Student: The target is a DUF4279 domain-containing protein from Bacteroidales, with this sequence: MKKYIYNLQISCSAEEQLDEVSKLLRIEPTKRIGNIWCLEVEETESDEYFDFVDYFLSILEGKFALLELIGVAKSDINIWFLYQYEGQCNIEFSANDLKLLGTSGVRLCISCWPSG

The starting binder is a nanobody, numbered sequentially along its chain: QVQLVETGGGLVQAGGSLRLSCAASGRPISSLAVAWFRQAPGTEREFVALIFGKSATIYADSVKGRFVISRDNDKNMAYLQMNSLKSEDTAIYYCGAVEKLPSTRALSPGGYDYWGQGTQVTVSS

Predicted complex (target, then binder):
């Protein structure tokens, strides 16, 4: 079964930074992994994956300077694409998403593995 | 105008399962982001699960791996399959919906325009 997991992860140095990130982004994390603020989206049984690049970058839009003021640098922000594939591992990004990532300076991380 | 009606609540023993249903009318459920929230006495509504877009989902950490949100576009229904129920899952469960998913309020009640009346789930030990 194909499974897609999309994470916005923000590595913080202290617990109060996680609360500050939530206030600043105006969205709560779905989980906290130590001092990592994580918003996780899942998707299964789909022939195309969710446009997580646009979604996560829209949450961050206009917030980078404010995040730095509370001690969160761009290097602390990672977008993860975690893909459990069937058959061939095909991954596609639109030209627009690649432009958004490049302009943002946010790191994209990919991990994929076969089902079964 | 969207109307939502929840059903399927009840009393269940710990470790058991229940499926909640949310019947939508007024708009196709495929055009809505649909979420389940729950409220225990003396608390605020707490996010449980959200389905949006084609099949993207978000779960609260406390229910991940135990609950499954889904939609049936032909029946205009959303569902919350609740497995491995615990006493802390006892609450009134509410179905909420919005025509556009706001990026900043997706996990709070304020991000949703339409609400059902709620359905009680009670998990006995």
């Amino acid at each position: 079964m194909k499974k897609y997991i999309y994470n916005l992860q923000i590595s913080c140095s202290a617990e109060e930074q996680l609360d500050e990130v939530s206030k600043l982004l105006r969205i709560e994390p779905t989980k906290r992994i130590g001092n990592i603020w994580c918003l996780e989206v899942e998707e299964t049984e789909s022939d195309e994956y969710f446009d997580f690049v646009d979604y996560f970058l829209s949450i961050l839009e206009g917030k980078f300077a404010l995040l730095e003021l509370i001690g969160v640098a761009k290097s602390d922000i990672n977008i993860w694409f975690l893909y459990q594939y069937e058959g061939q591992c095909n991954i596609e990004f639109s030209a627009n998403d690649l432009k958004l990532l490049g302009t943002s300076g946010v790191r994209l991380c990919i991990s994929c593995w076969p089902s079964g | 105008q969207v109307q939502l009606v929840e059903t399927g609540g009840g009393l269940v023993q710990a470790g058991g399962s229940l499926r909640l249903s949310c019947a939508a009318s007024g708009r196709p459920i495929s055009s809505l982001a649909v979420a389940w929230f729950r409220q225990a006495p003396g608390t605020e509504r707490e996010f449980v699960a959200l389905i949006f877009g084609k099949s993207a989902t978000i779960y609260a950490d406390s229910v991940k791996g135990r609950f499954v949100i889904s939609r049936d576009n032909d029946k205009n229904m959303a569902y919350l399959q609740m497995n491995s129920l615990k006493s802390e899952d006892t609450a009134i469960y509410y179905c909420g919906a919005v025509e556009k998913l706001p990026s900043t309020r997706a996990l709070s009640p304020g991000g949703y325009d339409y609400w059902g009346q709620g359905t009680q789930v009670t998990v006995s030990s």

How does it sit?

Tutor: Its CDR2 lies along a target strand, with Thr57 pairing backbone to backbone with the target's Glu42. The binder's Phe52, Ala56 and Ile58 cover the target's Val41 and Phe50, while framework Lys64 forms salt bridges with the target's Glu40 and Glu42. CDR3 reaches the target's Arg26, Ile27 and Ile59. All structures and outcomes here are computed predictions, and real binding may differ.

Student: What is mutating the binder's leucine 107 to tyrosine likely to do to binding?

Tutor: Likely diminish it greatly. Leu107 in CDR3 rests against the target's Ile27, and the tyrosine variant has no reliable pose. The larger ring may not fit there.

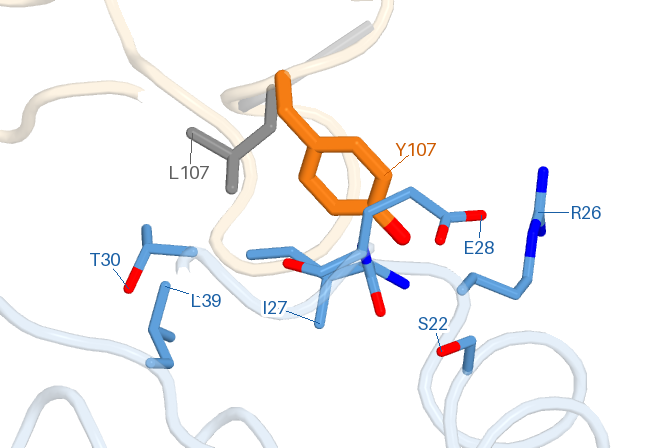
Leucine 107 to tyrosine, overlaid on the earlier pose near the target's Ile27, with the old side chain gray, the new orange and target residues blue. These views use one predicted model apiece and draw its polar contacts as dashes; only those that persist from model to model count as bonds in the text.

Student: Do tyrosine 59 to phenylalanine and arginine 105 to leucine together make a better or worse binder?

Tutor: A better one, by prediction, and this becomes the current lead. Either ring at CDR2 position 59 only grazes the target. In CDR3, Arg105 sits near the target's Arg26, so neutral leucine plausibly relieves repulsion, despite making no lasting contact itself. The binder's Phe52 and Ser103 also gain contact with the target's Tyr55. This step alone cannot apportion the credit.

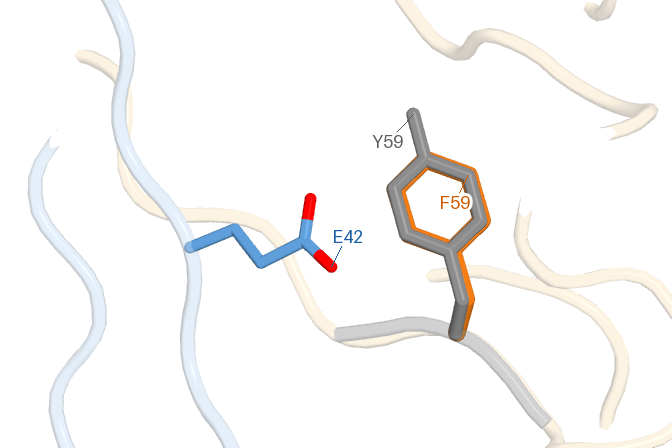
Tyrosine 59 to phenylalanine, with the target's Glu42.

Student: Weaker or stronger with alanine 106 to serine?

Tutor: Stronger, as modelled, so it is carried forward. Ala106 in CDR3 hardly reaches the target's Tyr55, whereas serine packs against it and hydrogen bonds to it, apparently adding a polar partner with little bulk. The binder's Ile58 also settles onto the target's Leu39 and Tyr55.

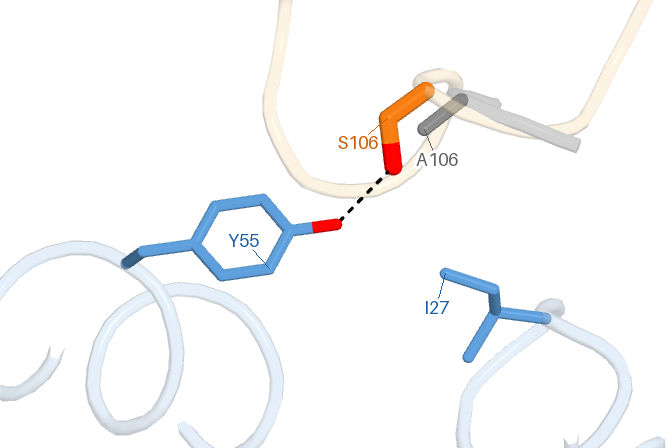
Alanine 106 to serine, with the target's Ile27 and Tyr55.

Student: Would serine 103 to alanine hurt the binder's grip?

Tutor: No, it is expected to improve it, and it joins the current lead. This CDR3 residue gives up a hydrogen bond to the target's Ser58 but stays against the target's Tyr55. Perhaps a methyl group suits that helix face better than a hydroxyl, which must shed water to bind.

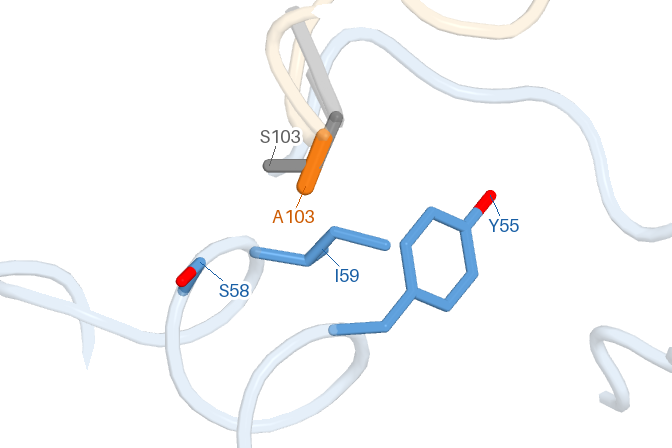
Serine 103 to alanine, with the target's Tyr55, Ser58 and Ile59.

Student: Relative to the current lead, is phenylalanine 52 to leucine tighter or looser?

Tutor: Looser, in the prediction. Phe52 spans the target's Val41, Phe50 and Tyr55. Leucine keeps both aromatic neighbours but loses the valine, suggesting that it underfills this hydrophobic patch.

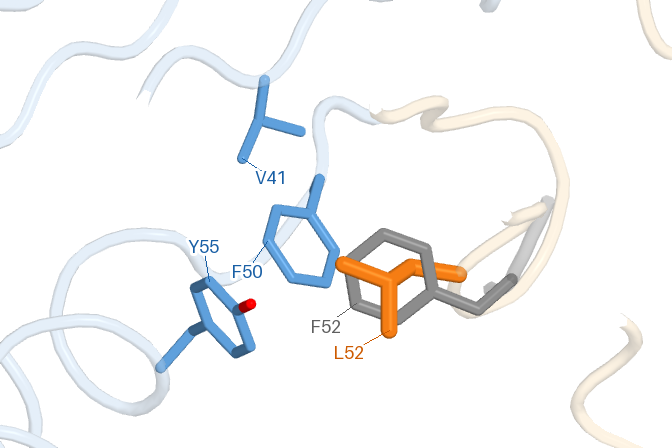
Phenylalanine 52 to leucine, with the target's Val41, Phe50 and Tyr55.

Student: Would returning phenylalanine 59 to tyrosine make it bind less well?

Tutor: No, it should bind about as well, and the current lead stands. Both rings merely brush the target's Thr30, with tyrosine also skimming its Glu42. The hydroxyl seems unimportant, which points to arginine 105 to leucine as the source of the earlier gain.

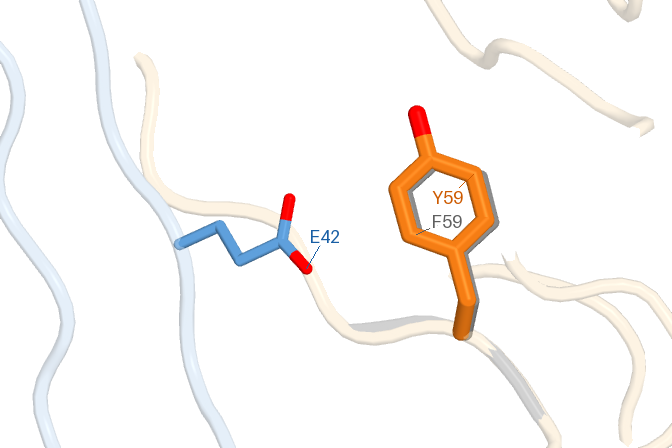
Phenylalanine 59 to tyrosine, with the target's Glu42.

Student: What is phenylalanine 59 to tryptophan likely to do?

Tutor: Likely diminish binding. Tryptophan still only skims the surface, while the binder's Asp61 and Lys64 lose their hold on the target's Thr30, and Ala56 loses a backbone hydrogen bond to the target's Glu43. The extra bulk may nudge its neighbours out of position.

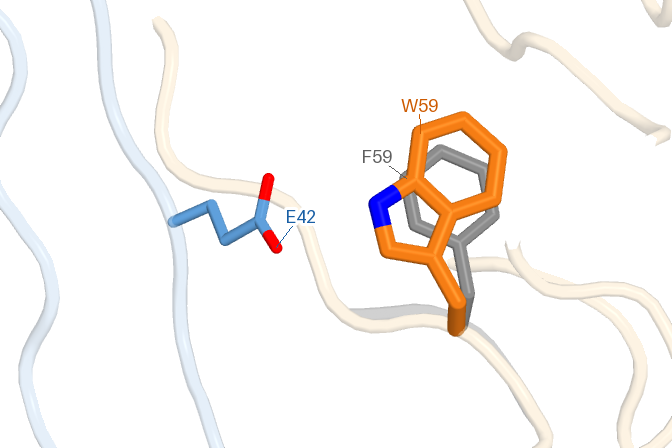
Phenylalanine 59 to tryptophan, with the target's Glu42.

Student: Better or worse with phenylalanine 52 to methionine plus alanine 103 to aspartate?

Tutor: Predicted to be far worse. Methionine retains the ring's partners. Aspartate leaves the target's Tyr55 to hydrogen bond with its Ser58, and the binder's Ser106 stops packing on that tyrosine. Partly burying a charge could be costly, but neither mutation appears alone, so the blame is uncertain.

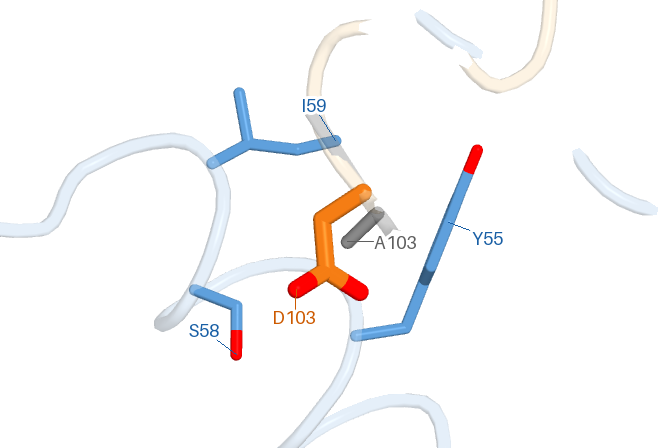
Alanine 103 to aspartate, with the target's Tyr55, Ser58 and Ile59.

Student: Weaker or stronger with serine 55 to threonine?

Tutor: Neither, as computed, so serine stays. Both residues at this CDR2 position hydrogen bond to the target's Glu43 and the backbone of its Thr44. Threonine keeps the hydroxyl, and its extra methyl seems harmless.

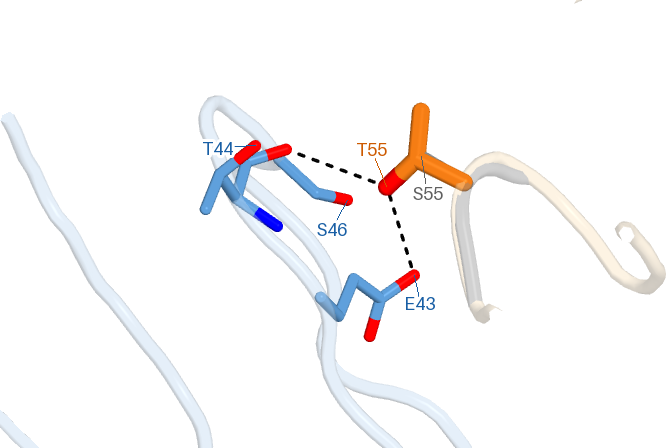
Serine 55 to threonine, with the target's Glu43, Thr44 and Ser46.

Student: Would serine 106 to asparagine hurt the grip?

Tutor: Yes, the predicted weakening is large. Asparagine still hydrogen bonds to the target's Tyr55 but no longer packs against it, and the binder's Ile58 loses the target's Leu39 and Tyr55. The longer side chain probably props the surfaces apart.

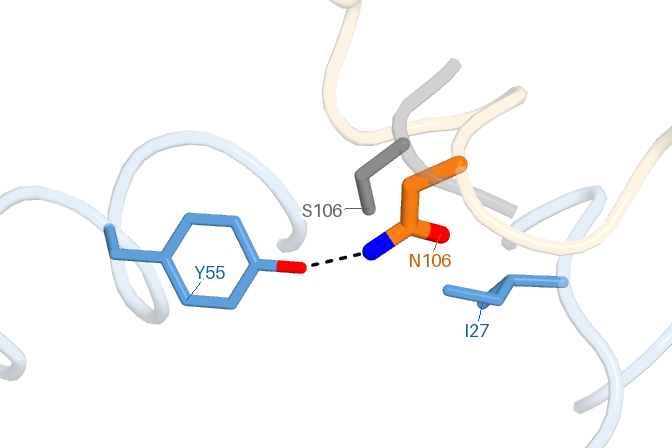
Serine 106 to asparagine, with the target's Ile27 and Tyr55.

Student: Is alanine 56 to serine with phenylalanine 59 to arginine tighter or looser than the current lead?

Tutor: Looser, as modelled. Arginine gains a salt bridge with the target's Glu42, and serine hydrogen bonds to its Glu43. However, position 56 loses its backbone bond and its packing on the target's Phe50, and the binder's Thr57 loses a bond to the target's Glu42 backbone. The new polar contacts apparently fail to compensate, though either mutation could be responsible.

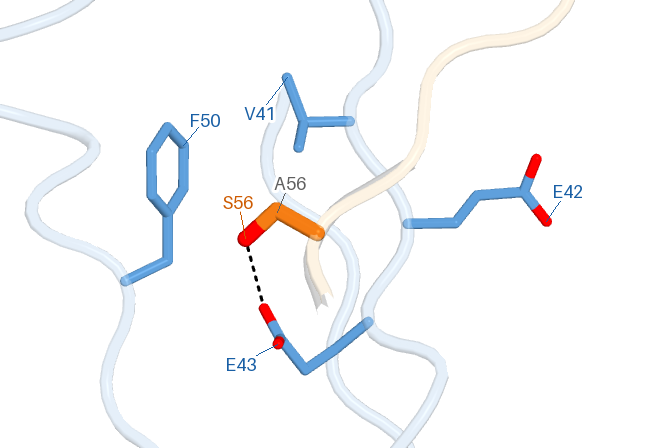
Alanine 56 to serine, with the target's Glu43 and Phe50.

Student: Would the threonine 57 to proline variant bind less well?

Tutor: Yes, far less well, by prediction. The pairing with the target's Glu42 disappears and the binder adopts a different pose. Proline has neither a backbone NH nor a hydroxyl to donate hydrogen bonds, which probably undoes this anchor.

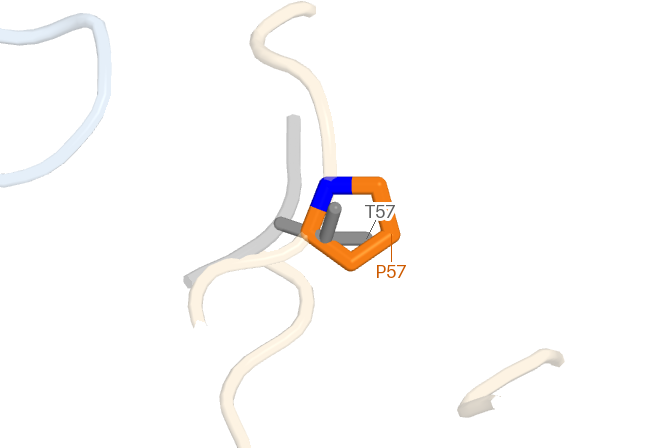
Threonine 57 to proline, with the old binder overlaid on the new pose and no target residue near enough to draw.

Student: What is serine 55 to glycine likely to do?

Tutor: Likely diminish binding sharply. The hydrogen bonds to the target's Glu43 and Thr44 vanish, and the binder's Phe52, Ala56 and Ile58 also lose contacts. Without the hydroxyl, and with a more flexible backbone, CDR2 may sit less firmly.

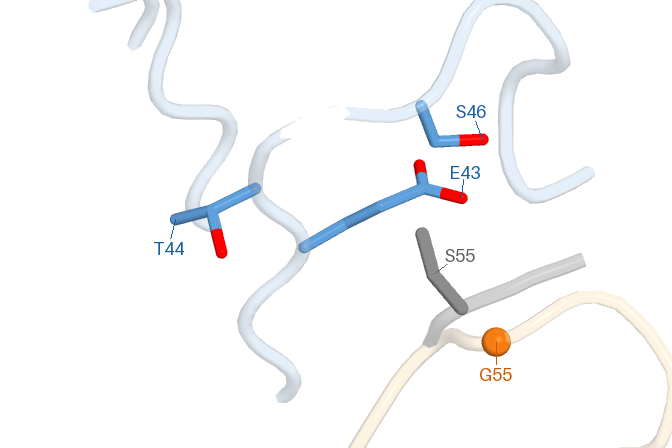
Serine 55 to glycine, with the target's Glu43, Thr44 and Ser46.

Student: Does serine 55 to aspartate make a better or worse binder?

Tutor: A much worse one is expected. The same hydrogen bonds go, leaving only glancing contact with the target's Glu42 and Glu43. Aspartate cannot donate as a hydroxyl does, and those glutamates probably repel it.

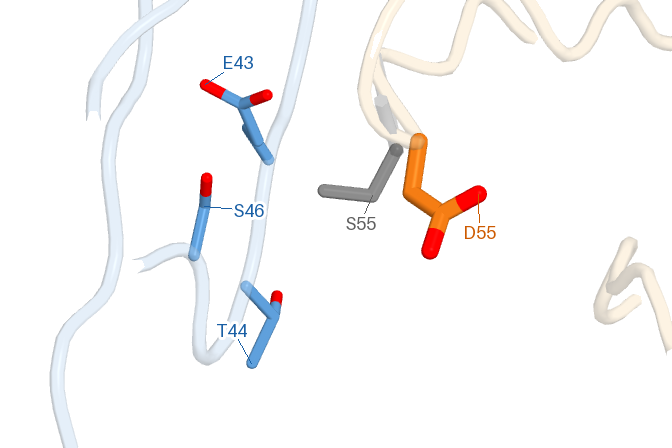
Serine 55 to aspartate, with the target's Glu43, Thr44 and Ser46.

Student: Weaker or stronger with isoleucine 58 to asparagine and serine 106 to glutamine?

Tutor: Predicted to be far weaker, with no dependable pose. Ile58 normally nestles among the target's Thr30, Leu39, Val41 and Tyr55, a largely nonpolar setting ill suited to asparagine. Glutamine may crowd that same tyrosine. Either mutation might be enough.

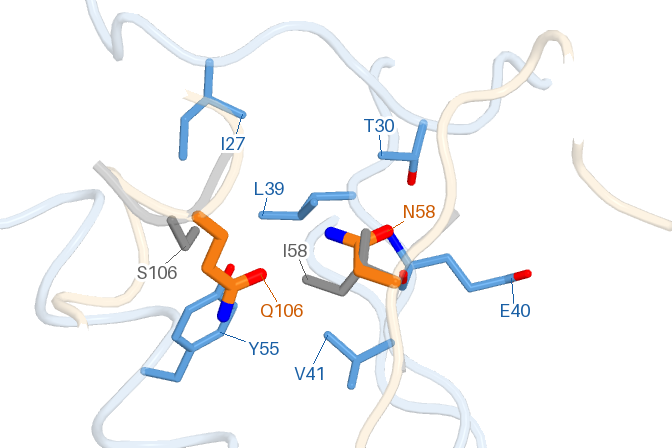
Isoleucine 58 to asparagine and serine 106 to glutamine, overlaid on the earlier pose with the target's Leu39, Val41 and Tyr55.

Student: Would serine 106 to methionine hurt the grip?

Tutor: Yes, severely, according to the prediction. Methionine touches the target's Ile27, Leu39 and Tyr55 but forfeits the hydrogen bond. The binder's Phe52 and Ile58 both lose that tyrosine, so, as with asparagine, a larger residue seems to displace neighbouring packing.

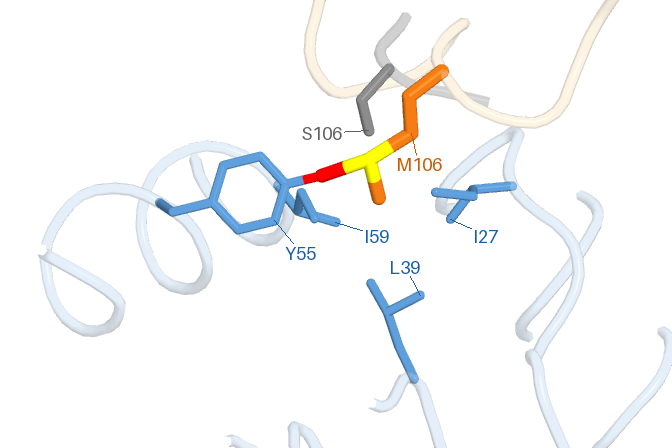
Serine 106 to methionine, with the target's Ile27, Leu39 and Tyr55.

Student: Which design comes out best overall?

Tutor: The one carrying tyrosine 59 to phenylalanine, serine 103 to alanine, arginine 105 to leucine and alanine 106 to serine. It is predicted to bind far better than the start, with a confidently modelled interface.

Its sequence is: QVQLVETGGGLVQAGGSLRLSCAASGRPISSLAVAWFRQAPGTEREFVALIFGKSATIFADSVKGRFVISRDNDKNMAYLQMNSLKSEDTAIYYCGAVEKLPATLSLSPGGYDYWGQGTQVTVSS

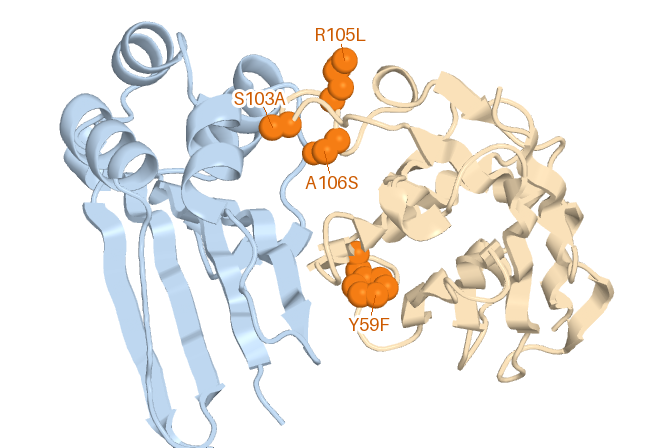
The final complex, with the target pale blue, the binder pale orange and the changed side chains as orange spheres.

Student: So what does this target want from a binder?

Tutor: The predictions favor a CDR2 fastened along the target's Glu42 to Thr44, with a small hydroxyl residue at binder position 55 and Thr57 pairing backbones. They favor hydrophobic cover from the binder's Phe52, Ala56 and Ile58 over the target's Leu39, Val41, Phe50 and Tyr55. In CDR3, they favor small residues against that tyrosine, Ala103 and hydrogen-bonding Ser106, with Leu107 on the target's Ile27 and probably no positive charge near its Arg26. At the edges, the binder's Lys54 and Lys64 pair with the target's Glu48 and Glu40, respectively.

In the binder, they disfavor glycine or aspartate at 55, proline at 57, leucine at 52, tryptophan at 59, tyrosine at 107, and residues larger than serine at 106.